The starting design is a nanobody of 125 residues, modelled against a transposase family protein from Bacillaceae. It sits on a set of the target's β-strands, making contact through all of its binding loops, CDR1, CDR2 and CDR3.

Target sequence: MRETLKQLDSRLNVVYIIHHSQLLELVVFLESKSSKCPECNDYTSKRHSAYMRKIFDLPFQNKAVILHVKSYKWFCENDTCKRKIFTERLPWIDCHRRTKRLEEALRTIVFSTSAVQAEHVCRSLKMPVSHDTLLRLVYRTSLLRRESPFHRYR

Starting nanobody: QVQLVESGGGSVQAGGSLRLSCAASGSTSRLVKFGWFRQAPGKEREGVAALIRPFGDTYYANSVKGRFTVSLDNAKNTVYLQMNSLKPEDTALYYCAASPYLITEPFGPGDYDYWGQGTQVTVSA

This is the structural model for those sequences.
């Protein structure tokens, strides 16, 4: 588990692992001594604060995986830069709050089959497509609202 | 199985302070999110404050930010809500809630698995 996460980023330290029947929640801390401003590209070591974000990752052992990543906000120390406070851009995170390795797997599935079959494959592999979908599939989805092939047969 | 018992409610004049306690018992080691909710007569239950155990991060409703402080005593499995500068609008039945899940929002009452019975807070003008 911990070694698999270090393949994403060697600075990730697993603080806590929360086991559920169909979900793993990993609480991780992104330890870093400096960061690069996205506006001016200057490095800074002056931290502003910490914050947490939810990042979906590839499933593990038949469970969906969510990373709760705690990391820093930084001061930009370049007086000529318009940016005062920033968050580090992480190359392993996509803009849809997924790891890029998860996003690549989802794209492969979508391009390989029909939309209906892609949904079946993702559900079977525990690959979340959205926060709301994950919540509904793994712990918040009402069984009364679930559509099933057997229900259709009647 | 988890049981939550609130205490510390009562009556106070506007501008006063109260401290609520929520003692958790049973299988508490898996609890990672704690919340305080309140419900005034004729109104829907609303989130007040929340605390996430792994980092101790806290969240507050805008109406109580700066006046209320949530904290956790891990050794006693007890969550506190320190309420300062109380207003008549803070009058409500206050509930403690807990969840083993972090993925859900801190202020959604449907996002919590265990609930206490509530303790009344009354703030007179």
């Amino acid at each position: 588990m911990r070694e698999t996460l270090k393949q994403l980023d060697s600075r990730l330290n697993v603080v806590y692992i929360i086991h559920h029947s169909q979900l793993l929640e990993l609480v991780v801390f992104l330890e870093s001594k400096s960061s690069k401003c996205p506006e001016c590209n200057d490095y800074t070591s002056k931290r502003h604060s910490a914050y947490m974000r939810k990042i979906f990752d590839l499933p593990f052992q038949n469970k969906a995986v969510i990373l709760h990543v705690k990391s820093y906000k930084w001061f930009c120390e370049n007086d000529t830069c318009k940016r005062k406070i920033f968050t580090e851009r992480l190359p392993w995170i996509d803009c849809h709050r997924r790891t890029k390795r998860l996003e690549e797997a989802l794209r492969t599935i979508v391009f390989s089959t029909s939309a209906v079959q892609a949904e079946h494959v993702c559900r079977s592999l525990k690959m979340p497509v959205s926060h709301d979908t994950l919540l509904r599939l793994v712990y918040r989805t009402s069984l009364l609202r679930r559509e099933s092939p057997f229900h259709r047969y009647r | 199985q988890v049981q939550l018992v609130e205490s510390g409610g009562g009556s106070v004049q506007a501008g006063g302070s109260l401290r609520l306690s929520c003692a958790a018992s049973g299988s508490t080691s898996r609890l990672v999110k704690f919340g305080w909710f309140r419900q005034a007569p004729g109104k829907e239950r609303e989130g007040v404050a929340a605390l996430i155990r792994p980092f101790g991060d806290t969240y507050y409703a805008n109406s109580v930010k700066g006046r209320f402080t949530v904290s956790l005593d891990n050794a006693k499995n007890t969550v506190y809500l320190q309420m300062n500068s109380l207003k008549p609008e803070d009058t409500a039945l206050y509930y403690c809630a807990a969840s083993p899940y972090l993925i859900t929002e801190p202020f959604g009452p449907g996002d919590y698995d265990y609930w206490g019975q509530g303790t009344q807070v009354t703030v007179s003008a």

Residues are numbered sequentially along each chain, not by an antibody scheme. In CDR1, Val32 rests against the target's Tyr16 and Ile18. In CDR2, Pro54 and Phe55 cover a largely nonpolar surface around target Val27, while Asp57 pairs with target Lys70. From CDR3, residues 101 to 103 lie around target Glu25, and Glu105 forms a salt bridge with target Lys54.

All structures and changes in binding described here are computed, and none has been measured. Each candidate is built on the best design so far, called the baseline, and compared with it.

Asp57→Asn is expected to weaken binding greatly. The binder's aspartate forms a salt bridge with target Lys70, and with asparagine the candidate has no reliable placement on the target. The two side chains are nearly the same size, but the amide is neutral, which suggests that this position depends on negative charge. The starting design remains the baseline.

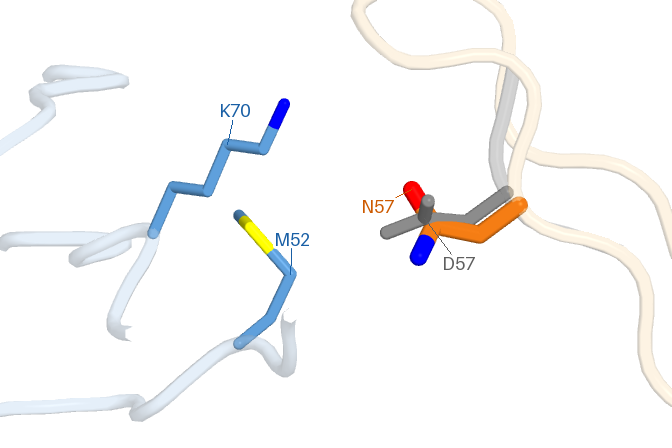
Asp57→Asn near target Met52 and Lys70, with the old side chain in gray, the new one in orange and target residues in blue. In every panel, a dashed line is a polar contact in that particular model; some don't hold up in repeat predictions, and the text doesn't count them.

If Val32→Ala and Asp57→Asn are introduced together, the prediction is severe impairment, and no convincing complex emerges. Alanine has less nonpolar surface to offer target Tyr16 and Ile18 than valine does. However, the asparagine is enough by itself to produce such a result, so we learn little about position 32. Neither substitution is kept.

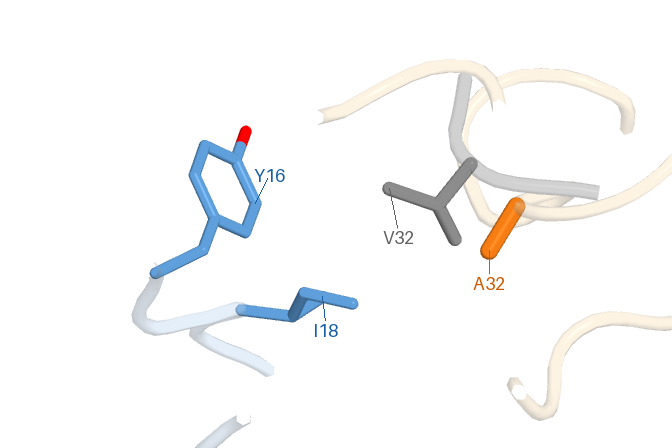
Val32→Ala beside target Tyr16 and Ile18.

With Phe55→Tyr, Leu102→Tyr and Thr104→Lys, the modelled interaction is badly undermined. In the baseline, Phe55 lies against target Val15, Val27, Met52 and Lys70. Leu102 meets target Ile18 and His68 and hydrogen-bonds through its backbone to Glu25, while Thr104 only grazes target Lys54.

The candidate's position is too uncertain to assign new contacts. The tyrosines may bring unwanted bulk and hydroxyl groups into nonpolar packing, and the new lysine may be repelled by target Lys54. These effects cannot be separated, and all three substitutions are dropped.

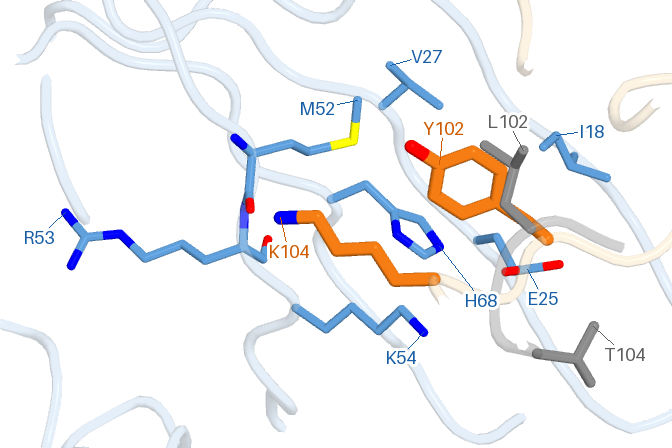
Leu102→Tyr and Thr104→Lys laid onto the baseline pose, near target Ile18, Glu25, Lys54 and His68.

For Val32→Thr with Ile103→Met, predicted binding deteriorates sharply against the baseline, leaving no dependable pose. Threonine keeps valine's shape but puts a hydroxyl where a methyl group was, next to target Tyr16 and Ile18. Ile103 sits against target Glu25 and Ile66, with backbone hydrogen bonds to Glu25 and Lys54. Methionine has the same backbone groups, but its flexible side chain may hold them in place less well. Either could be responsible, and the baseline stands.

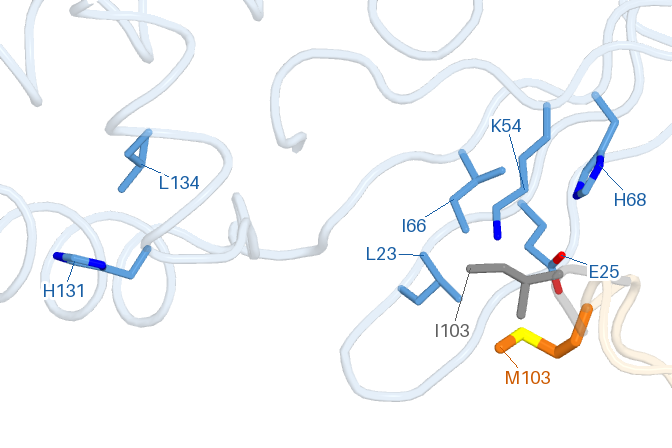
Ile103→Met among target Leu23, Glu25, Lys54, Ile66 and His68.

Ser29→Arg, Val32→Lys and Asp57→Arg are together expected to weaken binding substantially. Ser29 has only a marginal contact with target Tyr16, but the other substitutions put a charge in place of Val32's nonpolar packing and reverse the charge facing target Lys70. No trustworthy arrangement is found, and the set is discarded. Losing the salt bridge is a plausible cause, though the other changes may contribute.

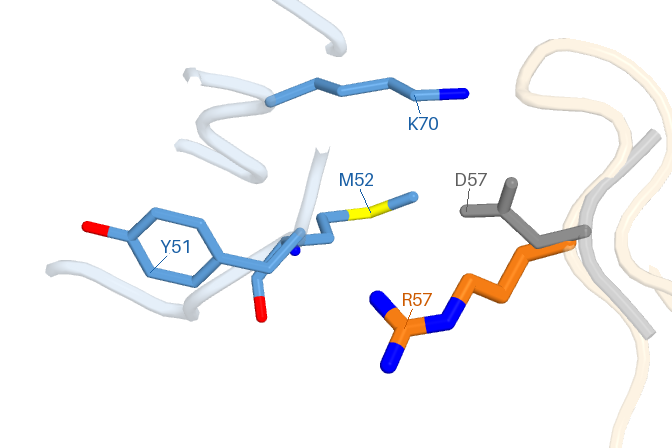
Asp57→Arg laid onto the baseline pose, near target Tyr51, Met52 and Lys70.

Should Asp57→Pro, Pro100→Met and Tyr101→Ile be introduced, the computed verdict is again heavy impairment, with no settled binding position. Proline cannot pair with target Lys70. In CDR3, Pro100 only brushes target Ile18, His20 and Glu25, but its ring may help shape the loop, and isoleucine removes the aromatic surface that Tyr101 lays on target His20 and Leu23. Because Asp57 is also lost, we cannot judge the CDR3 substitutions separately. None is carried forward.

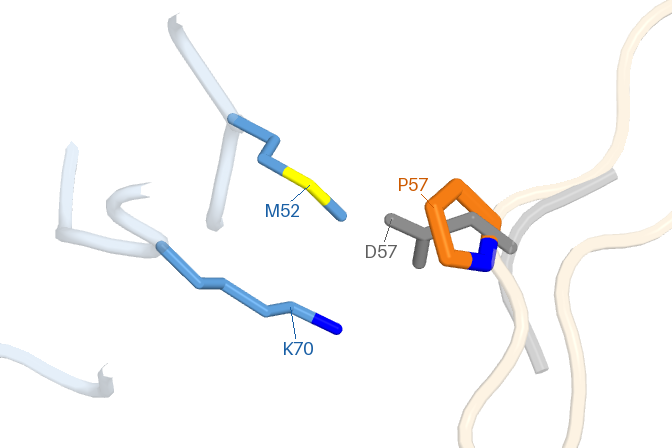
Asp57→Pro laid onto the baseline pose, near target Met52 and Lys70.

Owing to Phe55→Arg and Leu102→Tyr, the predicted interaction is strongly undermined. Asp57 is intact this time, yet the model still cannot place the binder with confidence. Arginine replaces the ring lying on target Val15, Val27 and Met52 with a positive group close to Lys70, probably a poor match. Tyrosine may also crowd leucine's site between target Ile18 and His68, but it has not been tested alone. The baseline is unchanged.

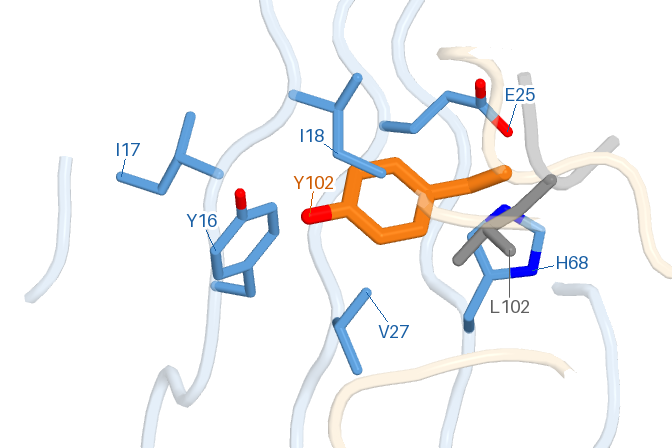
Leu102→Tyr laid onto the baseline pose, near target Ile18, Glu25, Val27 and His68.

With Ser29→Pro, predicted binding holds about steady against the baseline. Serine's light touch on target Tyr16 disappears, and proline makes no lasting contact. The neighbouring binder residue, Arg30, now lies against Tyr16 and hydrogen-bonds to it. A new contact evidently need not bring a net gain, and the substitution is not adopted.

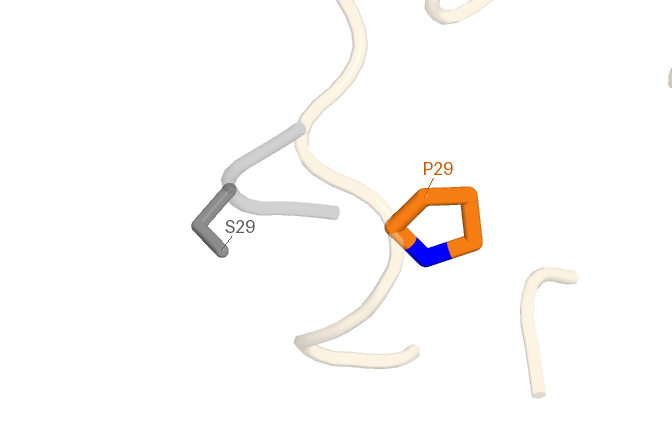
Ser29→Pro, with the old binder laid onto the new pose and no target residue close enough to draw.

Ile103→Tyr is expected to improve binding. Tyrosine preserves the backbone hydrogen bonds to target Glu25 and Lys54 and the packing against Glu25 and Ile66, and it also reaches target Leu23. The likely benefit is that a broad, rigid ring covers more of this nonpolar patch. The binder's Glu105 loses its salt bridge with target Lys54, so that pairing appears dispensable here. This candidate becomes the baseline.

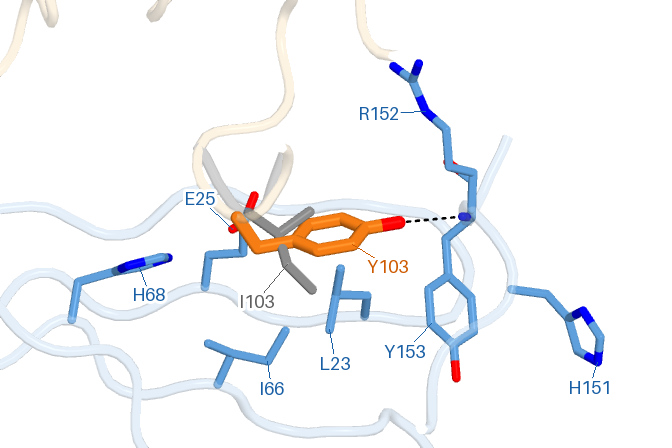
Ile103→Tyr beside target Leu23, Glu25, Ile66 and His68.

If Thr28→Val is introduced, the forecast for binding is essentially no change. Neither side chain at this CDR1 position makes a persistent contact with the target, so exchanging a hydroxyl for a methyl group probably has little to act on. The baseline keeps threonine.

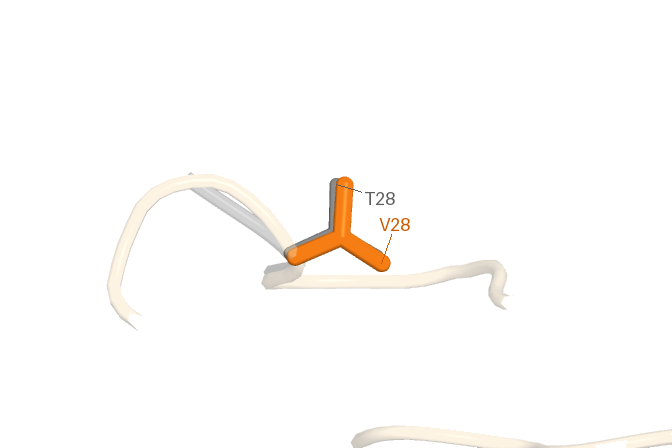
Thr28→Val, with no target residue close enough to draw.

Through Ile52→Phe and Gly108→Ser, the modelled interaction is reinforced. Neither binder position, one in CDR2 and the other in CDR3, is in steady contact with the target before or after, so the contacts do not explain the gain. An effect on loop shape is possible, but we cannot say which substitution matters. Both join Tyr103 in the new baseline.

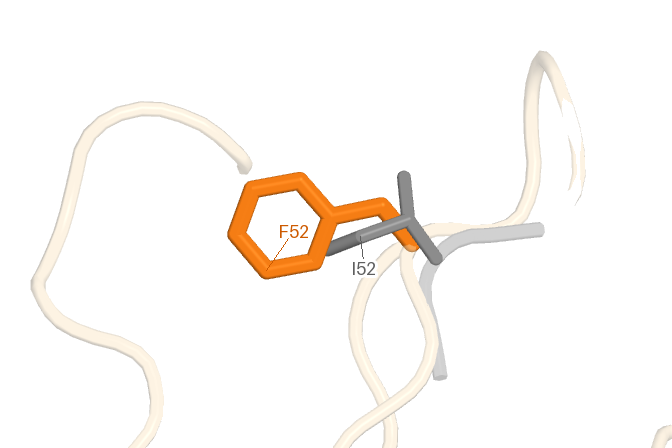
Ile52→Phe, with no target residue near enough to be shown.

For Phe55→Leu, Asp57→Tyr and Leu102→Arg, predicted binding falls far below the baseline, and no credible pose remains. In this baseline, Phe55 touches target Phe29 as well as Val15, Val27, Met52 and Lys70, a spread that leucine may be too small to cover. Tyrosine removes the charge that pairs with Lys70, and arginine puts a charge where Leu102 meets target Ile18 and His68. Any of these could be costly, and none is retained.

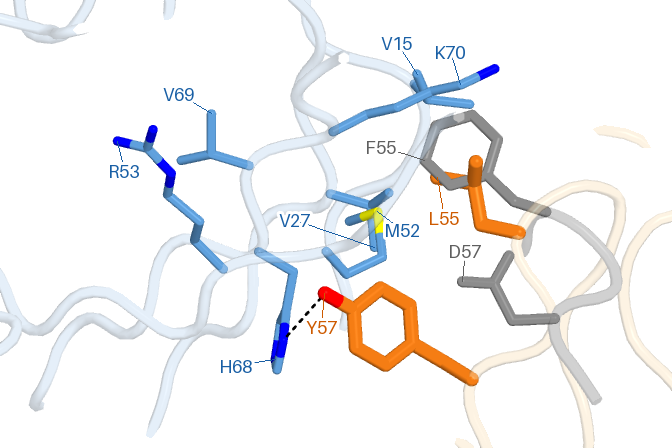
Phe55→Leu and Asp57→Tyr near target Val15, Val27, Met52 and Lys70.

Pro54→Ile, Pro100→Thr and Pro106→Ala are expected to weaken binding markedly. The binder's Pro54 rests on target Tyr16 and Val27, Pro100 skims target Ile18, His20 and Glu25, and Pro106 has no regular contact. The candidate cannot be positioned reliably. Proline restricts the backbone, so removing three at once may loosen the loops, although the result does not single one out. The baseline stays as it is.

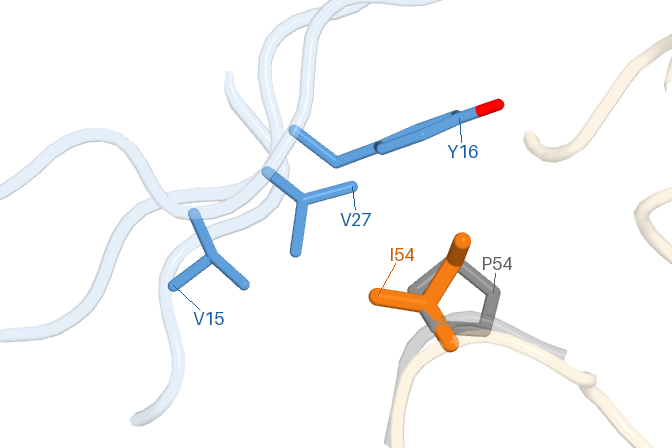
Pro54→Ile near target Val15, Tyr16 and Val27.

If Pro54→Ile, Tyr101→Phe and Pro106→Tyr are introduced, the predicted verdict is improvement. Ile54 keeps the contact with target Tyr16 but leaves Val27, Phe101 keeps target His20 but leaves Leu23, and Tyr106 stays off the target. The new contacts appear elsewhere in CDR2, where the binder's Phe52 now lies on target Val27 and Met52, and its Arg53 hydrogen-bonds to target Tyr16.

This suggests that CDR2 settles differently, though no single substitution can take the credit. Since Ile54 is tolerated here, the previous candidate's loss more likely involves Thr100, Ala106 or that particular combination. All three substitutions enter the baseline.

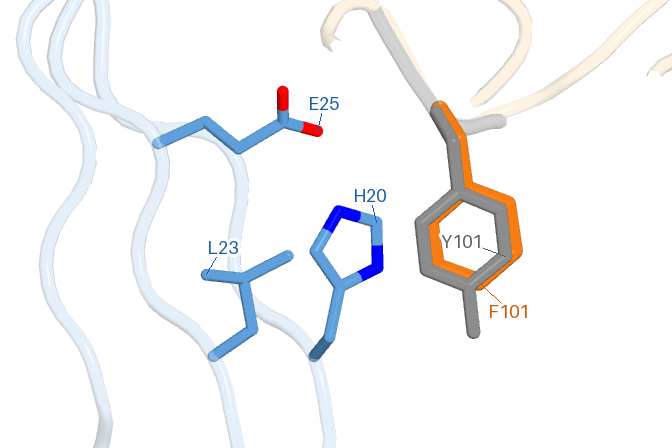
Tyr101→Phe near target His20, Leu23 and Glu25.

Under Phe101→Tyr and Tyr103→Leu, the computed interaction is seriously undermined. Tyr101 retains target His20 and adds Ile18. Leu103 keeps the backbone hydrogen bond to target Glu25 and now touches His20, but it loses the bond to Lys54 and the packing on Leu23, Glu25 and Ile66. The binder's Arg53 also loses its hydrogen bond to target Tyr16. Earlier baselines accommodate Tyr101, so leucine is the likelier cause, though it is not isolated. Neither substitution is kept.

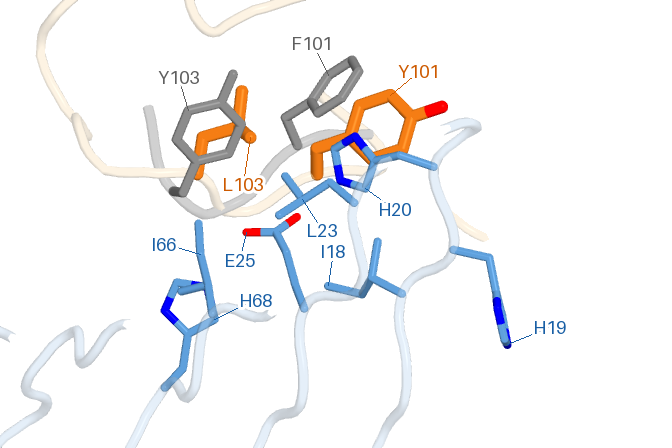
Phe101→Tyr and Tyr103→Leu among target Ile18, His20, Leu23, Glu25 and Ile66.

The best design therefore carries Ile52→Phe, Pro54→Ile, Tyr101→Phe, Ile103→Tyr, Pro106→Tyr and Gly108→Ser. It is predicted to bind far better than the starting design, with moderate confidence in the modelled interface.

Final nanobody: QVQLVESGGGSVQAGGSLRLSCAASGSTSRLVKFGWFRQAPGKEREGVAALFRIFGDTYYANSVKGRFTVSLDNAKNTVYLQMNSLKPEDTALYYCAASPFLYTEYFSPGDYDYWGQGTQVTVSA

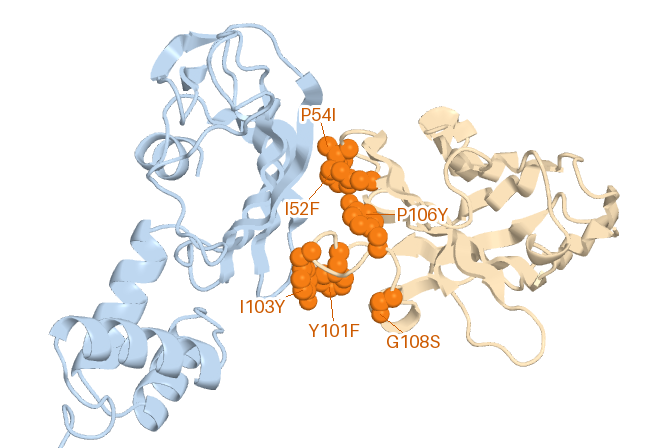
The whole final complex, with the target in pale blue, the binder in pale orange and side chains that differ from the start as orange spheres.

Against this target, the predictions favor nonpolar coverage of the strands, supported by specific polar contacts. The clearest preferences, each from a single substitution, are a negative side chain at binder position 57, facing target Lys70, and tyrosine at 103, covering target Leu23 and Ile66. The backbone of residues 102 and 103 hydrogen-bonds to target Glu25, and that of 103 also to Lys54.

Evidence from combined substitutions is less direct. It favors keeping Phe55 over target Val15, Val27 and Met52, Leu102 against target Ile18 and His68, Val32 beside Ile18, and an aromatic ring at 101 against target His20. In the best design, Phe52 adds nonpolar coverage while Arg53 and Ile54 engage target Tyr16. The substitutions tried at 28 and 29 make little difference.

Above all, the predictions argue against removing the charge at 57. More tentatively, they discourage polar or positive side chains at 32, 55 and 102, replacing Pro100, and exchanging the ring at 103 for leucine.